# Side-chain swaps in a minibinder against a PriB/PriC domain protein

A helical surface rich in glutamine and charged residues poses a hard chemical problem. Its polar groups are already well served by water, so a binder must replace the hydrogen bonds it displaces while covering the little nonpolar surface available. The target here, the primosomal replication protein PriB/PriC domain protein from Xanthomonadaceae, presented such a site.

Target sequence, possibly a single domain of the protein: MTTAQEMLTTYQQAEIAVLQGQSFRFGERMLTRADLAEIRKGRQEWQAAVDRESNAGRRARWATADFGGRT

Starting minibinder, 81 residues long: SLNIDLSGIPFSDPRMRTGRELLQDIAASARRSRLSRAARAQQLSILRQLIRVMRDNGASDADVRSFIAQARFLRDYLRAQ

The predicted pose of the binder on its target:
């Protein structure tokens, strides 16, 4: 499990909690429904980070024939 | 097979709009790559929670049925990976 995957899951949990009308503790902050736009933006950013990790794995596997270790 | 695409479904409840975006993003990510076993387990847990929330808080039976059907298909897709 990567940090990006952990953060994505955390933001997904926060989004679901505030959809239920609950508060969600995220570090020092207590997030509520009023924070939904911020929560969604964070989820989208971490989703992109997870996707980049998956693409790097495909590129690394693709590149193993010739390149290895590219980022 | 079932596409995860809720863009044409009108949602009167803001929660349904937010749930749609979350489901669409999970589906798009799953189509792009295979998750590790641990990441898949976490996404399956998220999908179960999302299905429950939308069922409990949906504004329209038609919108809820469509959302749940697609969410269940994605859940089964992830289980089969």
């Amino acid at each position: 499990m990567t940090t990006a995957q952990e953060m994505l899951t955390t933001y997904q949990q926060a989004e679901i909690a505030v959809l239920q009308g609950q508060s969600f503790r995220f570090g020092e902050r207590m997030l509520t429904r009023a924070d939904l736009a911020e929560i969604r933006k964070g989820r989208q950013e971490w989703q992109a980070a997870v996707d980049r990790e998956s693409n790097a794995g495909r590129r690394a596997r693709w590149a193993t024939a010739d390149f290895g270790g590219r980022t | 097979s079932l596409n995860i695409d809720l863009s044409g479904i009108p949602f009167s409840d803001p929660r349904m709009r937010t749930g749609r975006e979350l489901l669409q993003d999970i589906a798009a990510s799953a189509r792009r790559s295979r998750l590790s076993r641990a990441a898949r387990a976490q996404q399956l847990s998220i999908l179960r929670q999302l299905i429950r929330v939308m069922r409990d808080n949906g504004a329209s039976d038609a919108d809820v049925r469509s959302f749940i059907a697609q969410a269940r298909f994605l859940r089964d897709y992830l289980r089969a990976q």

Every structure and binding outcome described here came from a computational prediction, and none was measured.

The starting binder met the target with two helices. Helix 1 ran from the target's E15 and L19, past R40 and R43, to D51. Helix 2 followed the target from M1 to Q20, and both helices touched its I16. Each candidate carried one or two swaps and was compared with the baseline, the best design up to that point.

## I26->T and Q49->R

In the first candidate, I26->T replaced a helix 1 residue that grazed target Q12, and Q49->R replaced a helix 2 residue that just reached target I16. The modelled interface deteriorated sharply, and neither swap was kept.

The binder could not be placed reliably, and such light original contacts did not explain the loss. Threonine may have disturbed the binder's own packing, or arginine may have brought charge too near a nonpolar surface.

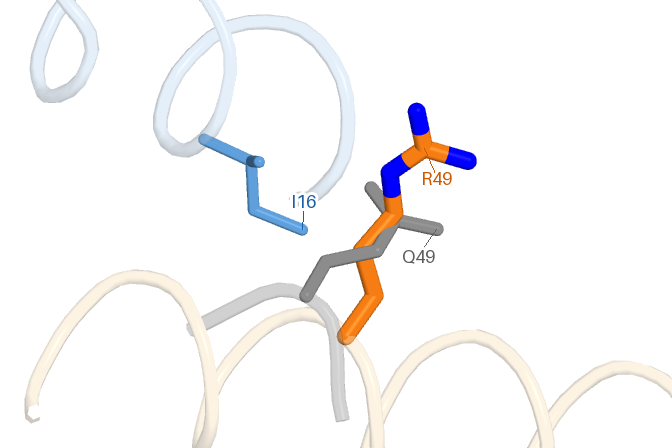
The binder's Q49->R swap beside target I16, with the old side chain in gray, the new one in orange and the target in blue. Each close-up shows one of several predicted models, with close polar atoms joined by dashes; the description keeps to bonds found in a majority of the models.

## A39->L and Q42->F

On helix 2, A39 rested against target Q5, while Q42 touched target M1 and T9 and hydrogen-bonded to the latter. Together, A39->L and Q42->F were predicted to weaken binding greatly, so the baseline stood.

No dependable arrangement emerged. Phenylalanine could not supply glutamine's hydrogen bond, and leucine needed more room than alanine, so either might have been responsible.

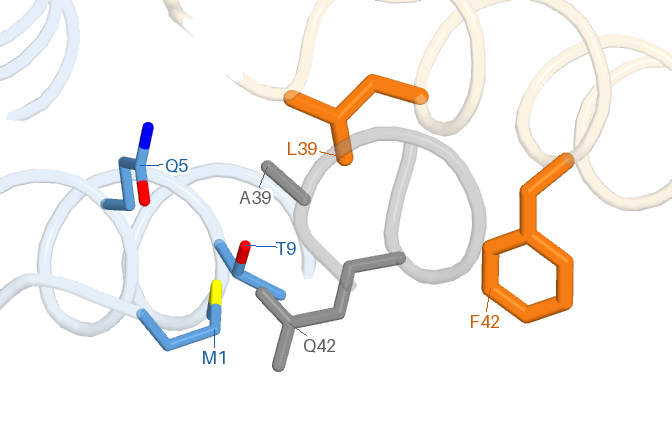
Q42->F and A39->L near target M1, Q5 and T9, with the candidate laid onto the baseline's pose.

## A38->Y and V53->W

A38->Y and V53->W put aromatic rings at opposite ends of helix 2's contact strip, where A38 had touched target M1 and V53 had met target I16 and Q20. The pair was predicted to destabilize the complex severely and was dropped.

The new contacts were uncertain. A large, rigid ring adds useful surface only where it fits, and one or both may have crowded the helix away from the target.

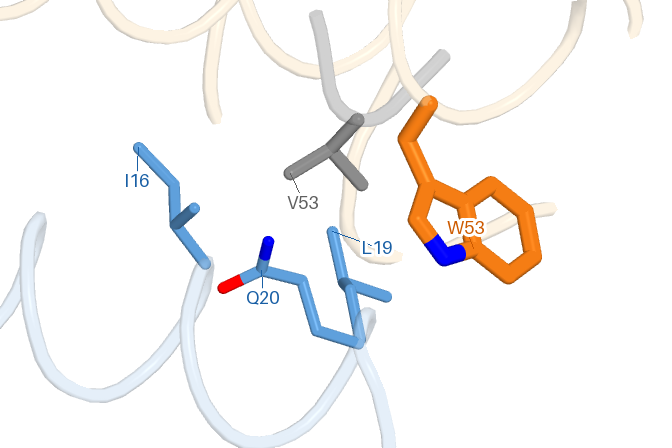
V53->W with target I16, L19 and Q20, superimposed on the baseline's pose.

## I46->T

The single swap I46->T altered the middle of helix 2, where isoleucine nestled among target T9, Q12 and Q13. The modelled interaction got weaker, and isoleucine stayed.

Although the binder's position was left in doubt, the loss could be assigned to this one swap. Threonine kept the branched shape but was smaller and more polar. Isoleucine had probably been covering the methyl and methylene groups that even polar target residues offer.

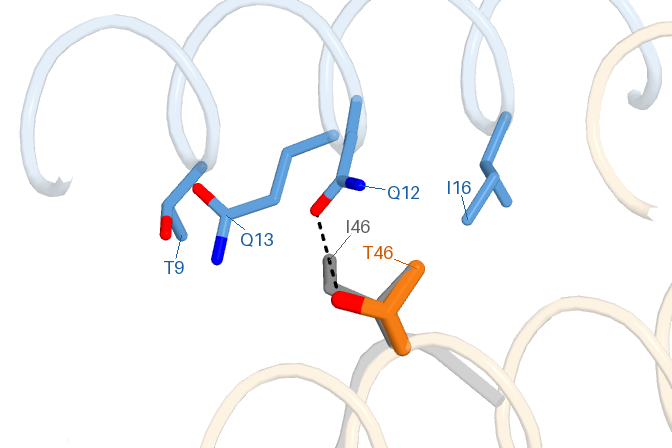
I46->T among target T9, Q12, Q13 and I16.

## E21->Q and L50->K

E21->Q neutralized a helix 1 glutamate that formed a salt bridge with target R40, and L50->K replaced a helix 2 leucine lying against target I16. Predicted binding weakened drastically, leaving the baseline in place.

There was no trustworthy complex to inspect. Burying a charged lysine against isoleucine would be costly, but this pair could not separate that cost from the loss of the salt bridge.

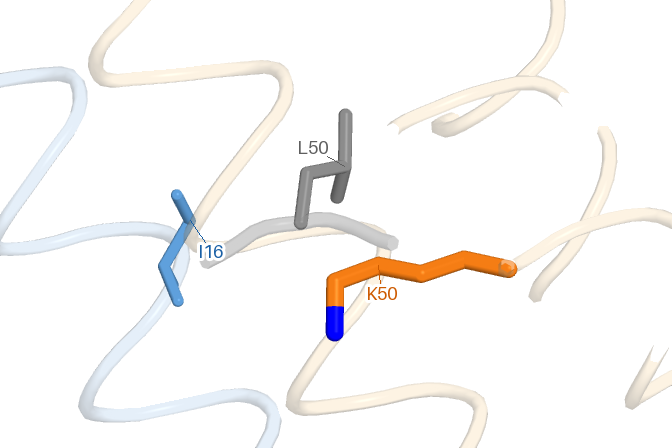
L50->K beside target I16, overlaid on the baseline's pose.

## I46->A

I46->A trimmed the side chain that lay against target T9, Q12 and Q13 to a methyl group. The modelled interface deteriorated, and the swap was discarded.

The binder again lacked a well-defined placement. Because alanine added no polar group, polarity alone could not account for both results at position 46. Lost nonpolar bulk was the likelier common cause.

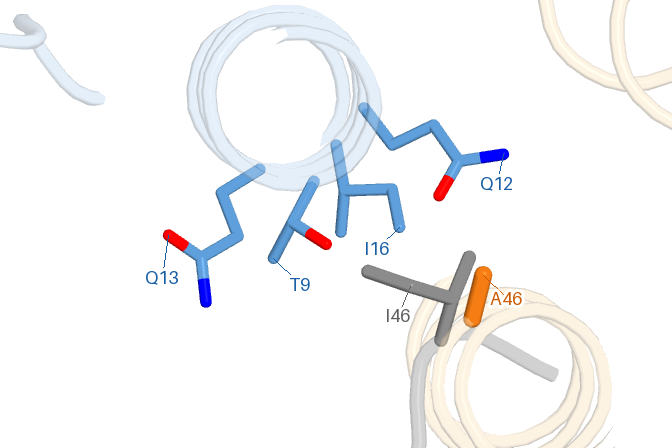
I46->A with target T9, Q12, Q13 and I16.

## R32->Y and Q42->M

R32->Y removed helix 1's salt bridge to target D51, while Q42->M changed the glutamine that contacted target M1 and T9. The modelled interaction became much weaker, and neither swap went forward.

No new contacts could be read with confidence. Methionine resembled glutamine in size but lacked its amide, so this result and the earlier phenylalanine both fitted a role for the hydrogen bond to T9. Each, however, had come with a second swap.

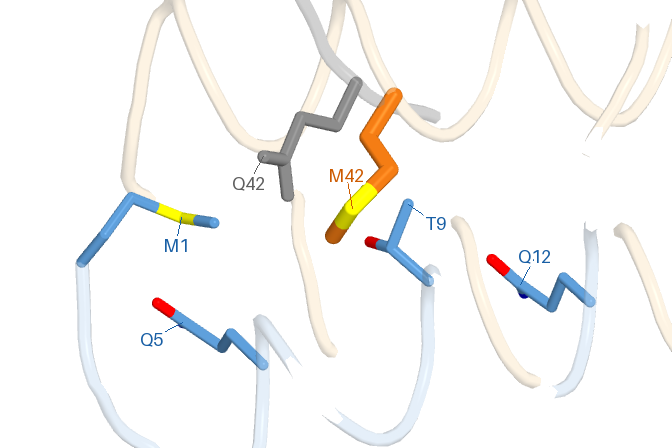
Q42->M near target M1, Q5, T9 and Q12, placed on the baseline's pose.

## E21->R and A38->I

E21->R reversed the charge of the residue paired with target R40, and A38->I enlarged the one touching target M1. The modelled interface was about as good as before, and the baseline was retained.

The binder's R21 lay against target R40 despite their like charges, I38 still met target M1, and the binder's Q42 lost its packing against target T9. The salt bridge to R40 therefore seemed dispensable, unless isoleucine had compensated for it. That made L50->K the more suspect swap in its earlier pair.

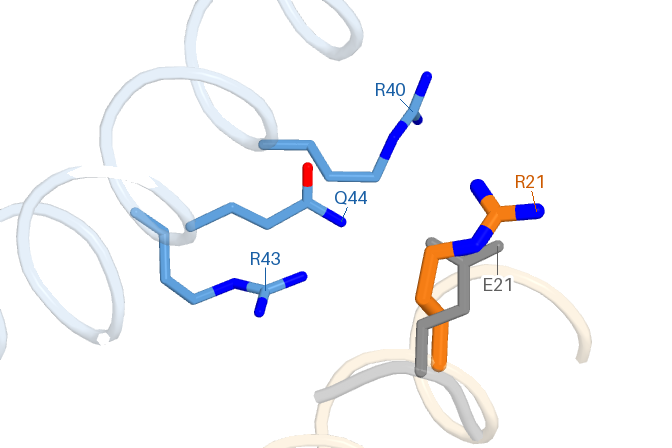
E21->R facing target R40, R43 and Q44.

## S29->N and R32->K

Late in helix 1, S29 hydrogen-bonded to target Q47 and D51, and R32 paired with the same aspartate. The combination of S29->N and R32->K was predicted to destabilize the complex and was set aside.

The resulting geometry was unreliable. Both swaps preserved general chemical character but changed reach and shape, which may have misaligned the polar groups around D51.

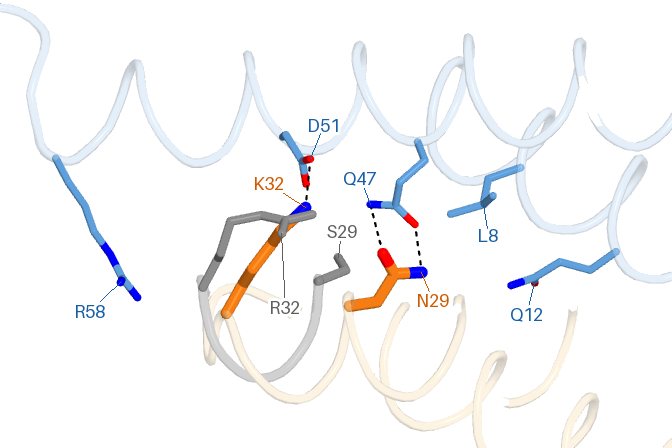
S29->N and R32->K with target L8, Q12, Q47, D51 and R58.

## L22->N and S29->Y

L22->N changed a helix 1 leucine seated against target Q12, I16 and R43, and S29->Y changed the serine bonded to target Q47 and D51. A large deterioration of the modelled interface followed, and the baseline held.

The prediction settled on no clear binding mode. Asparagine may have stranded an amide where leucine had supplied nonpolar contact, while tyrosine may have been too large for serine's place.

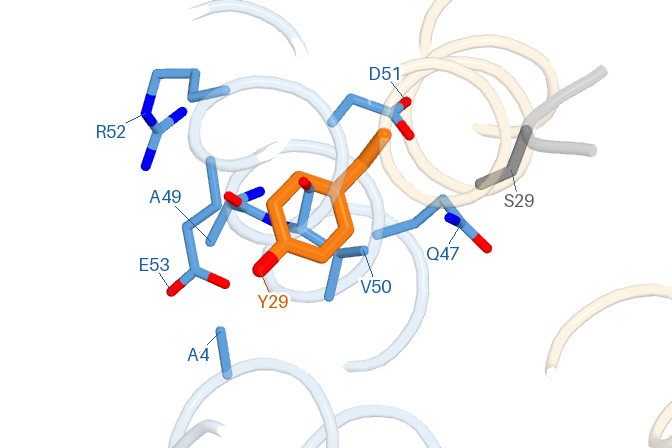
S29->Y laid onto the baseline's pose, with target residues including Q47, V50 and D51.

## Q43->I and Q49->R

Q43->I and Q49->R replaced two helix 2 glutamines, the first hydrogen-bonded to target Q12 and the second brushing target I16. They were predicted to weaken binding substantially and were not adopted.

The binder's placement was unresolved. Isoleucine could not preserve the hydrogen bond, but Q49->R had now appeared in two heavy losses, so either swap remained a plausible cause.

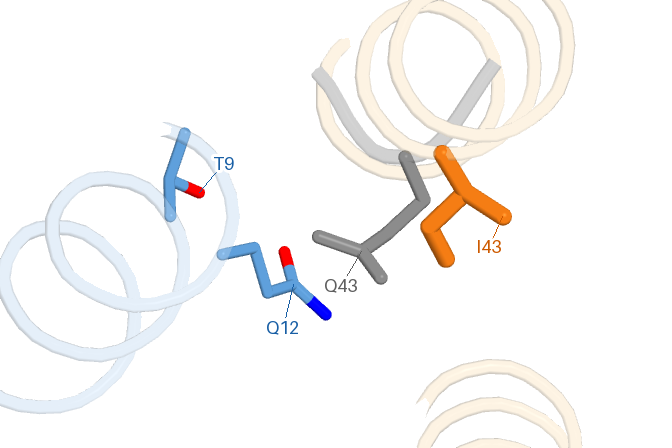
Q43->I near target T9 and Q12, superimposed on the baseline's pose.

## R32->K and I46->S

This candidate combined R32->K, at the salt bridge with target D51, and I46->S, at the contact with target T9, Q12 and Q13. The modelled interaction got far weaker, and both original residues stayed.

No credible complex was obtained. Serine fitted the pattern of smaller side chains faring poorly at position 46, although lysine may have added to the loss.

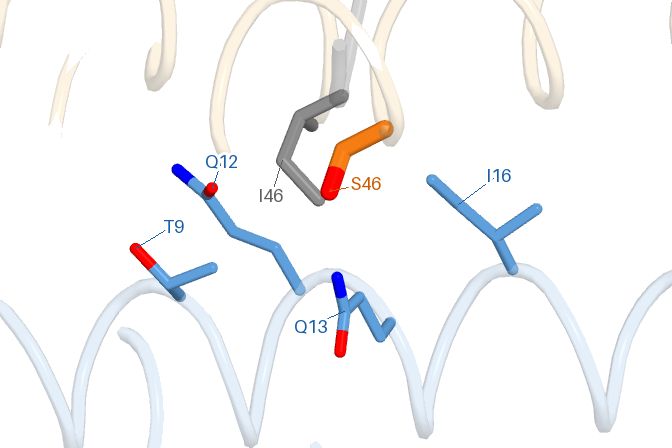
I46->S among target T9, Q12, Q13 and I16.

## R32->K and V53->T

Here R32->K, opposite target D51, accompanied V53->T, at the valine touching target I16 and Q20. Predicted binding was essentially unchanged, so the baseline remained.

The binder's K32 only skimmed D51. Its T53 contacted target I16, L19 and Q20 and hydrogen-bonded to Q20, while its I46 lost contact with target Q13. Gains and losses may have cancelled, but the tolerance of lysine pointed toward S29->N and I46->S as the main liabilities in the earlier pairs.

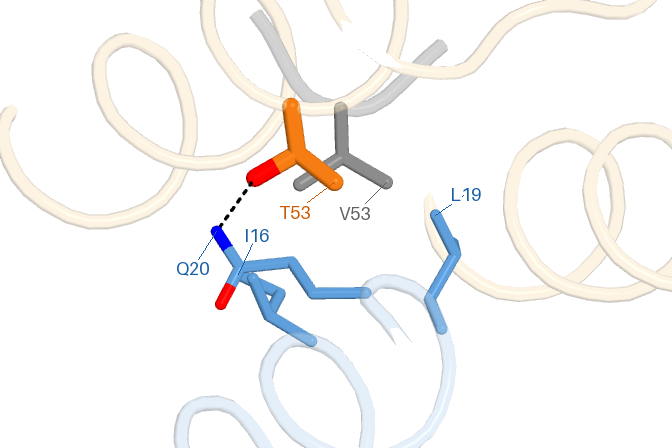
V53->T beside target I16, L19 and Q20.

## T18->E and Q43->H

T18->E replaced a helix 1 threonine that touched target E15, L19 and L36 and hydrogen-bonded to target R40. Q43->H replaced the binder's hydrogen-bonding partner for target Q12. The modelled interface deteriorated, and the pair was rejected.

With no reliable structure, the cause stayed open. The new glutamate may have been repelled by E15, or histidine may have failed to match glutamine's reach.

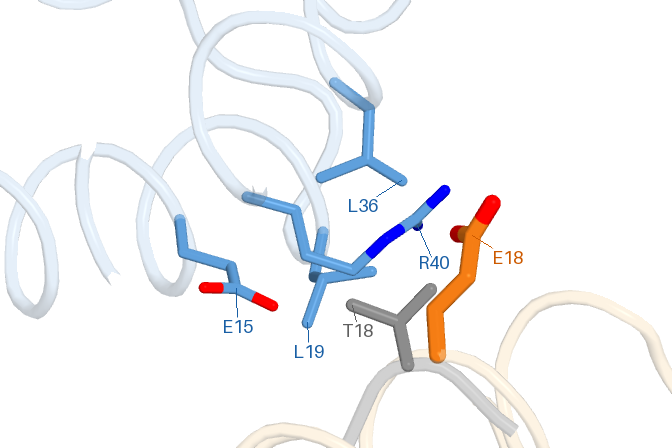
T18->E with target E15, L19, L36 and R40.

## T18->S and E21->Y

T18->S removed a methyl group from the residue lying among target E15, L19, L36 and R40, while E21->Y exchanged the glutamate paired with R40 for an aromatic residue. The modelled interaction got stronger, and this candidate became the baseline.

The binder's S18 hydrogen-bonded to target E15 and still touched L19, and its Y21 rested against target R40. The smaller serine may have been freer to aim its hydroxyl, and aromatic rings often sit well against arginine. Neither swap could be credited alone.

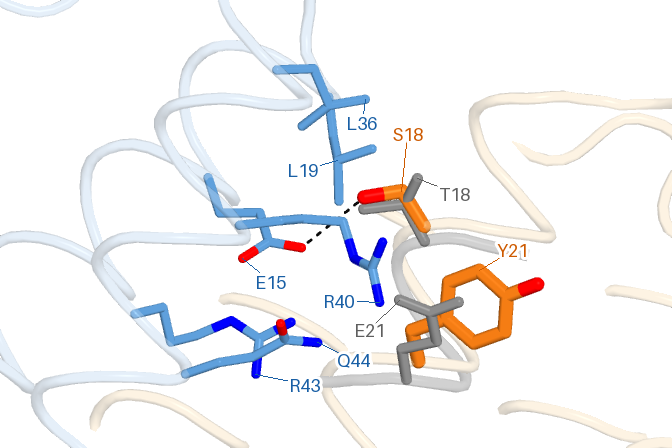
T18->S and E21->Y with target E15, L19, L36, R40, R43 and Q44.

## Y21->Q and V53->L

In the new baseline, Y21 lay against target R40, and V53 touched target I16, L19 and Q20. Y21->Q and V53->L were together predicted to strengthen binding, and both were carried forward.

The binder's Q21 made no lasting contact with the target, whereas L53 met target L19 and Q20. Leucine's longer nonpolar side chain was thus the likelier source of the gain, though removing tyrosine might also have helped.

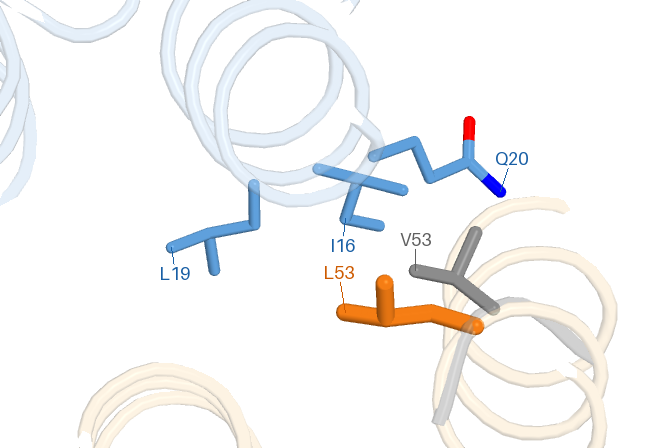
V53->L beside target I16, L19 and Q20.

## Q21->E

Q21->E restored the starting residue at a position where glutamine had no steady partner on the target. This swap was predicted to stabilize the complex and entered the baseline.

The binder's E21 now formed a salt bridge with target R43 instead of R40. Elsewhere on helix 1, P14 gained contact with target R33 and R17 with target R40, while S29 lost its hydrogen bond to target D51. Glutamate and glutamine are nearly the same size, so charge probably supplied the benefit. Given the earlier tolerance of arginine and tyrosine, it appeared helpful in this setting without being essential.

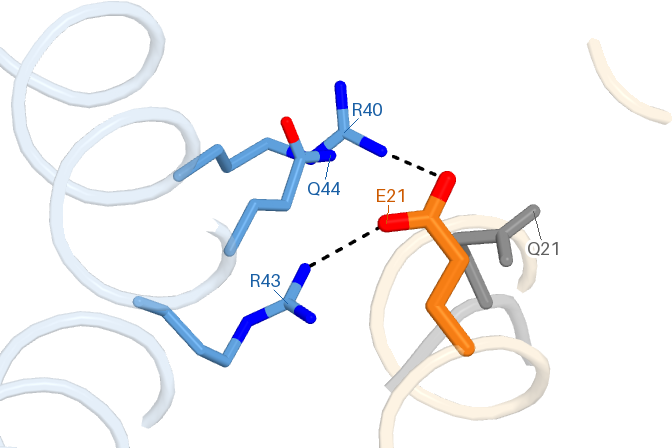
Q21->E facing target R40, R43 and Q44.

## S33->N and Q42->W

S33->N altered a binder loop residue in faint contact with target S54. Q42->W replaced the glutamine that touched target M1 and T9 and hydrogen-bonded to T9. The modelled interface deteriorated severely, and the baseline was kept.

The binder had no convincing placement. Phenylalanine, methionine and now tryptophan at position 42 had all accompanied large losses, suggesting a need for glutamine's amide, although none had been tested alone.

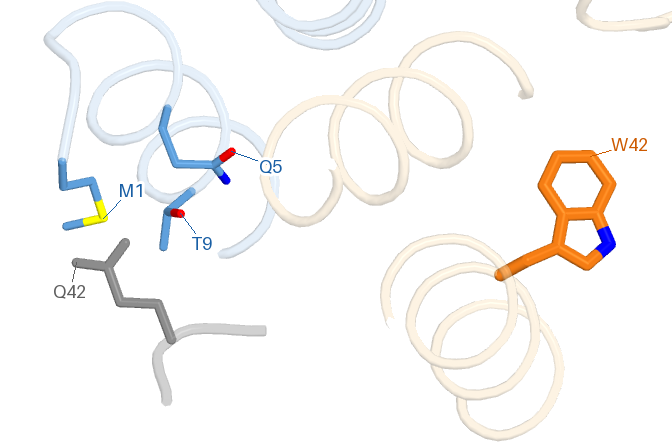
Q42->W near target M1, Q5 and T9, overlaid on the baseline's pose.

## R32->T

R32->T shortened and neutralized the arginine that lay against target D51 and formed a salt bridge with it. The modelled interaction stayed about as strong, and the swap was not taken up.

The binder's T32 instead made a backbone hydrogen bond with target R58. Either the salt bridge had contributed little, as is common for exposed ion pairs, or the new contact made up for it.

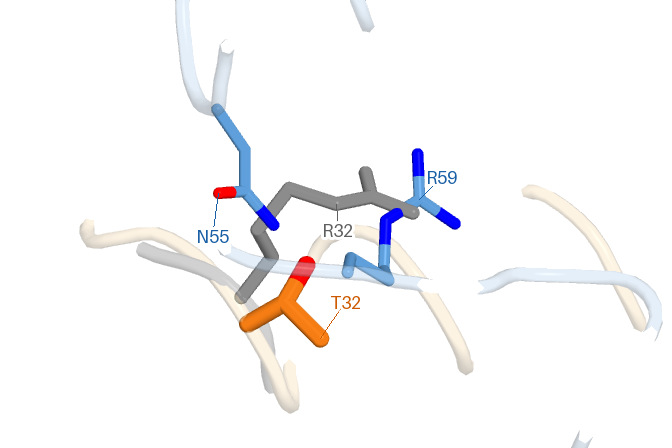
R32->T near target N55 and R59, with the baseline binder laid onto the new pose.

## What the predictions favored

The best design overall was the one produced by Q21->E: SLNIDLSGIPFSDPRMRSGRELLQDIAASARRSRLSRAARAQQLSILRQLIRLMRDNGASDADVRSFIAQARFLRDYLRAQ

It differed from the start only by T18->S and V53->L, since position 21 had returned to glutamate. Even so, its predicted binding was far stronger, and its interface was modelled with confidence.

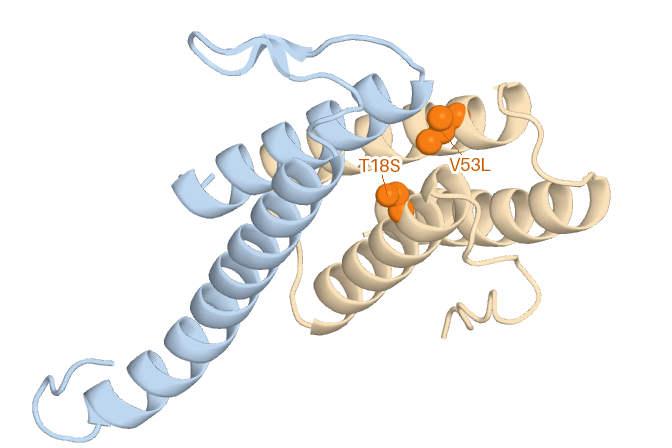
The whole final complex, with the target in pale blue, the binder in pale orange and side chains that differ from the start as orange spheres.

The predictions favored a nonpolar center made of aliphatic side chains. The binder's L22, L50 and L53 gathered around target I16, with L53 extending to target L19 and Q20, while its I46 covered target T9, Q12 and Q13. The evidence for bulk was clearest at position 46, where two smaller residues were each tested alone.

Around that center, they favored polar residues of suitable reach: a small hydroxyl at binder position 18 for target E15, glutamines at 42 and 43 for target T9 and Q12, and an acid at 21 for target R43. The binder's D25 also paired with that arginine but was never varied, while position 32 tolerated lysine or threonine.

The change most clearly disfavored was shrinking the binder's I46. Paired swaps argued more tentatively against polar or charged replacements for its L22 and L50, glutamate at 18, arginine at 49, and the loss of S29, Q42 or Q43. Large aromatic residues at 29, 38, 42 and 53 also accompanied heavy predicted losses, so added bulk seemed useful only where its shape suited the target.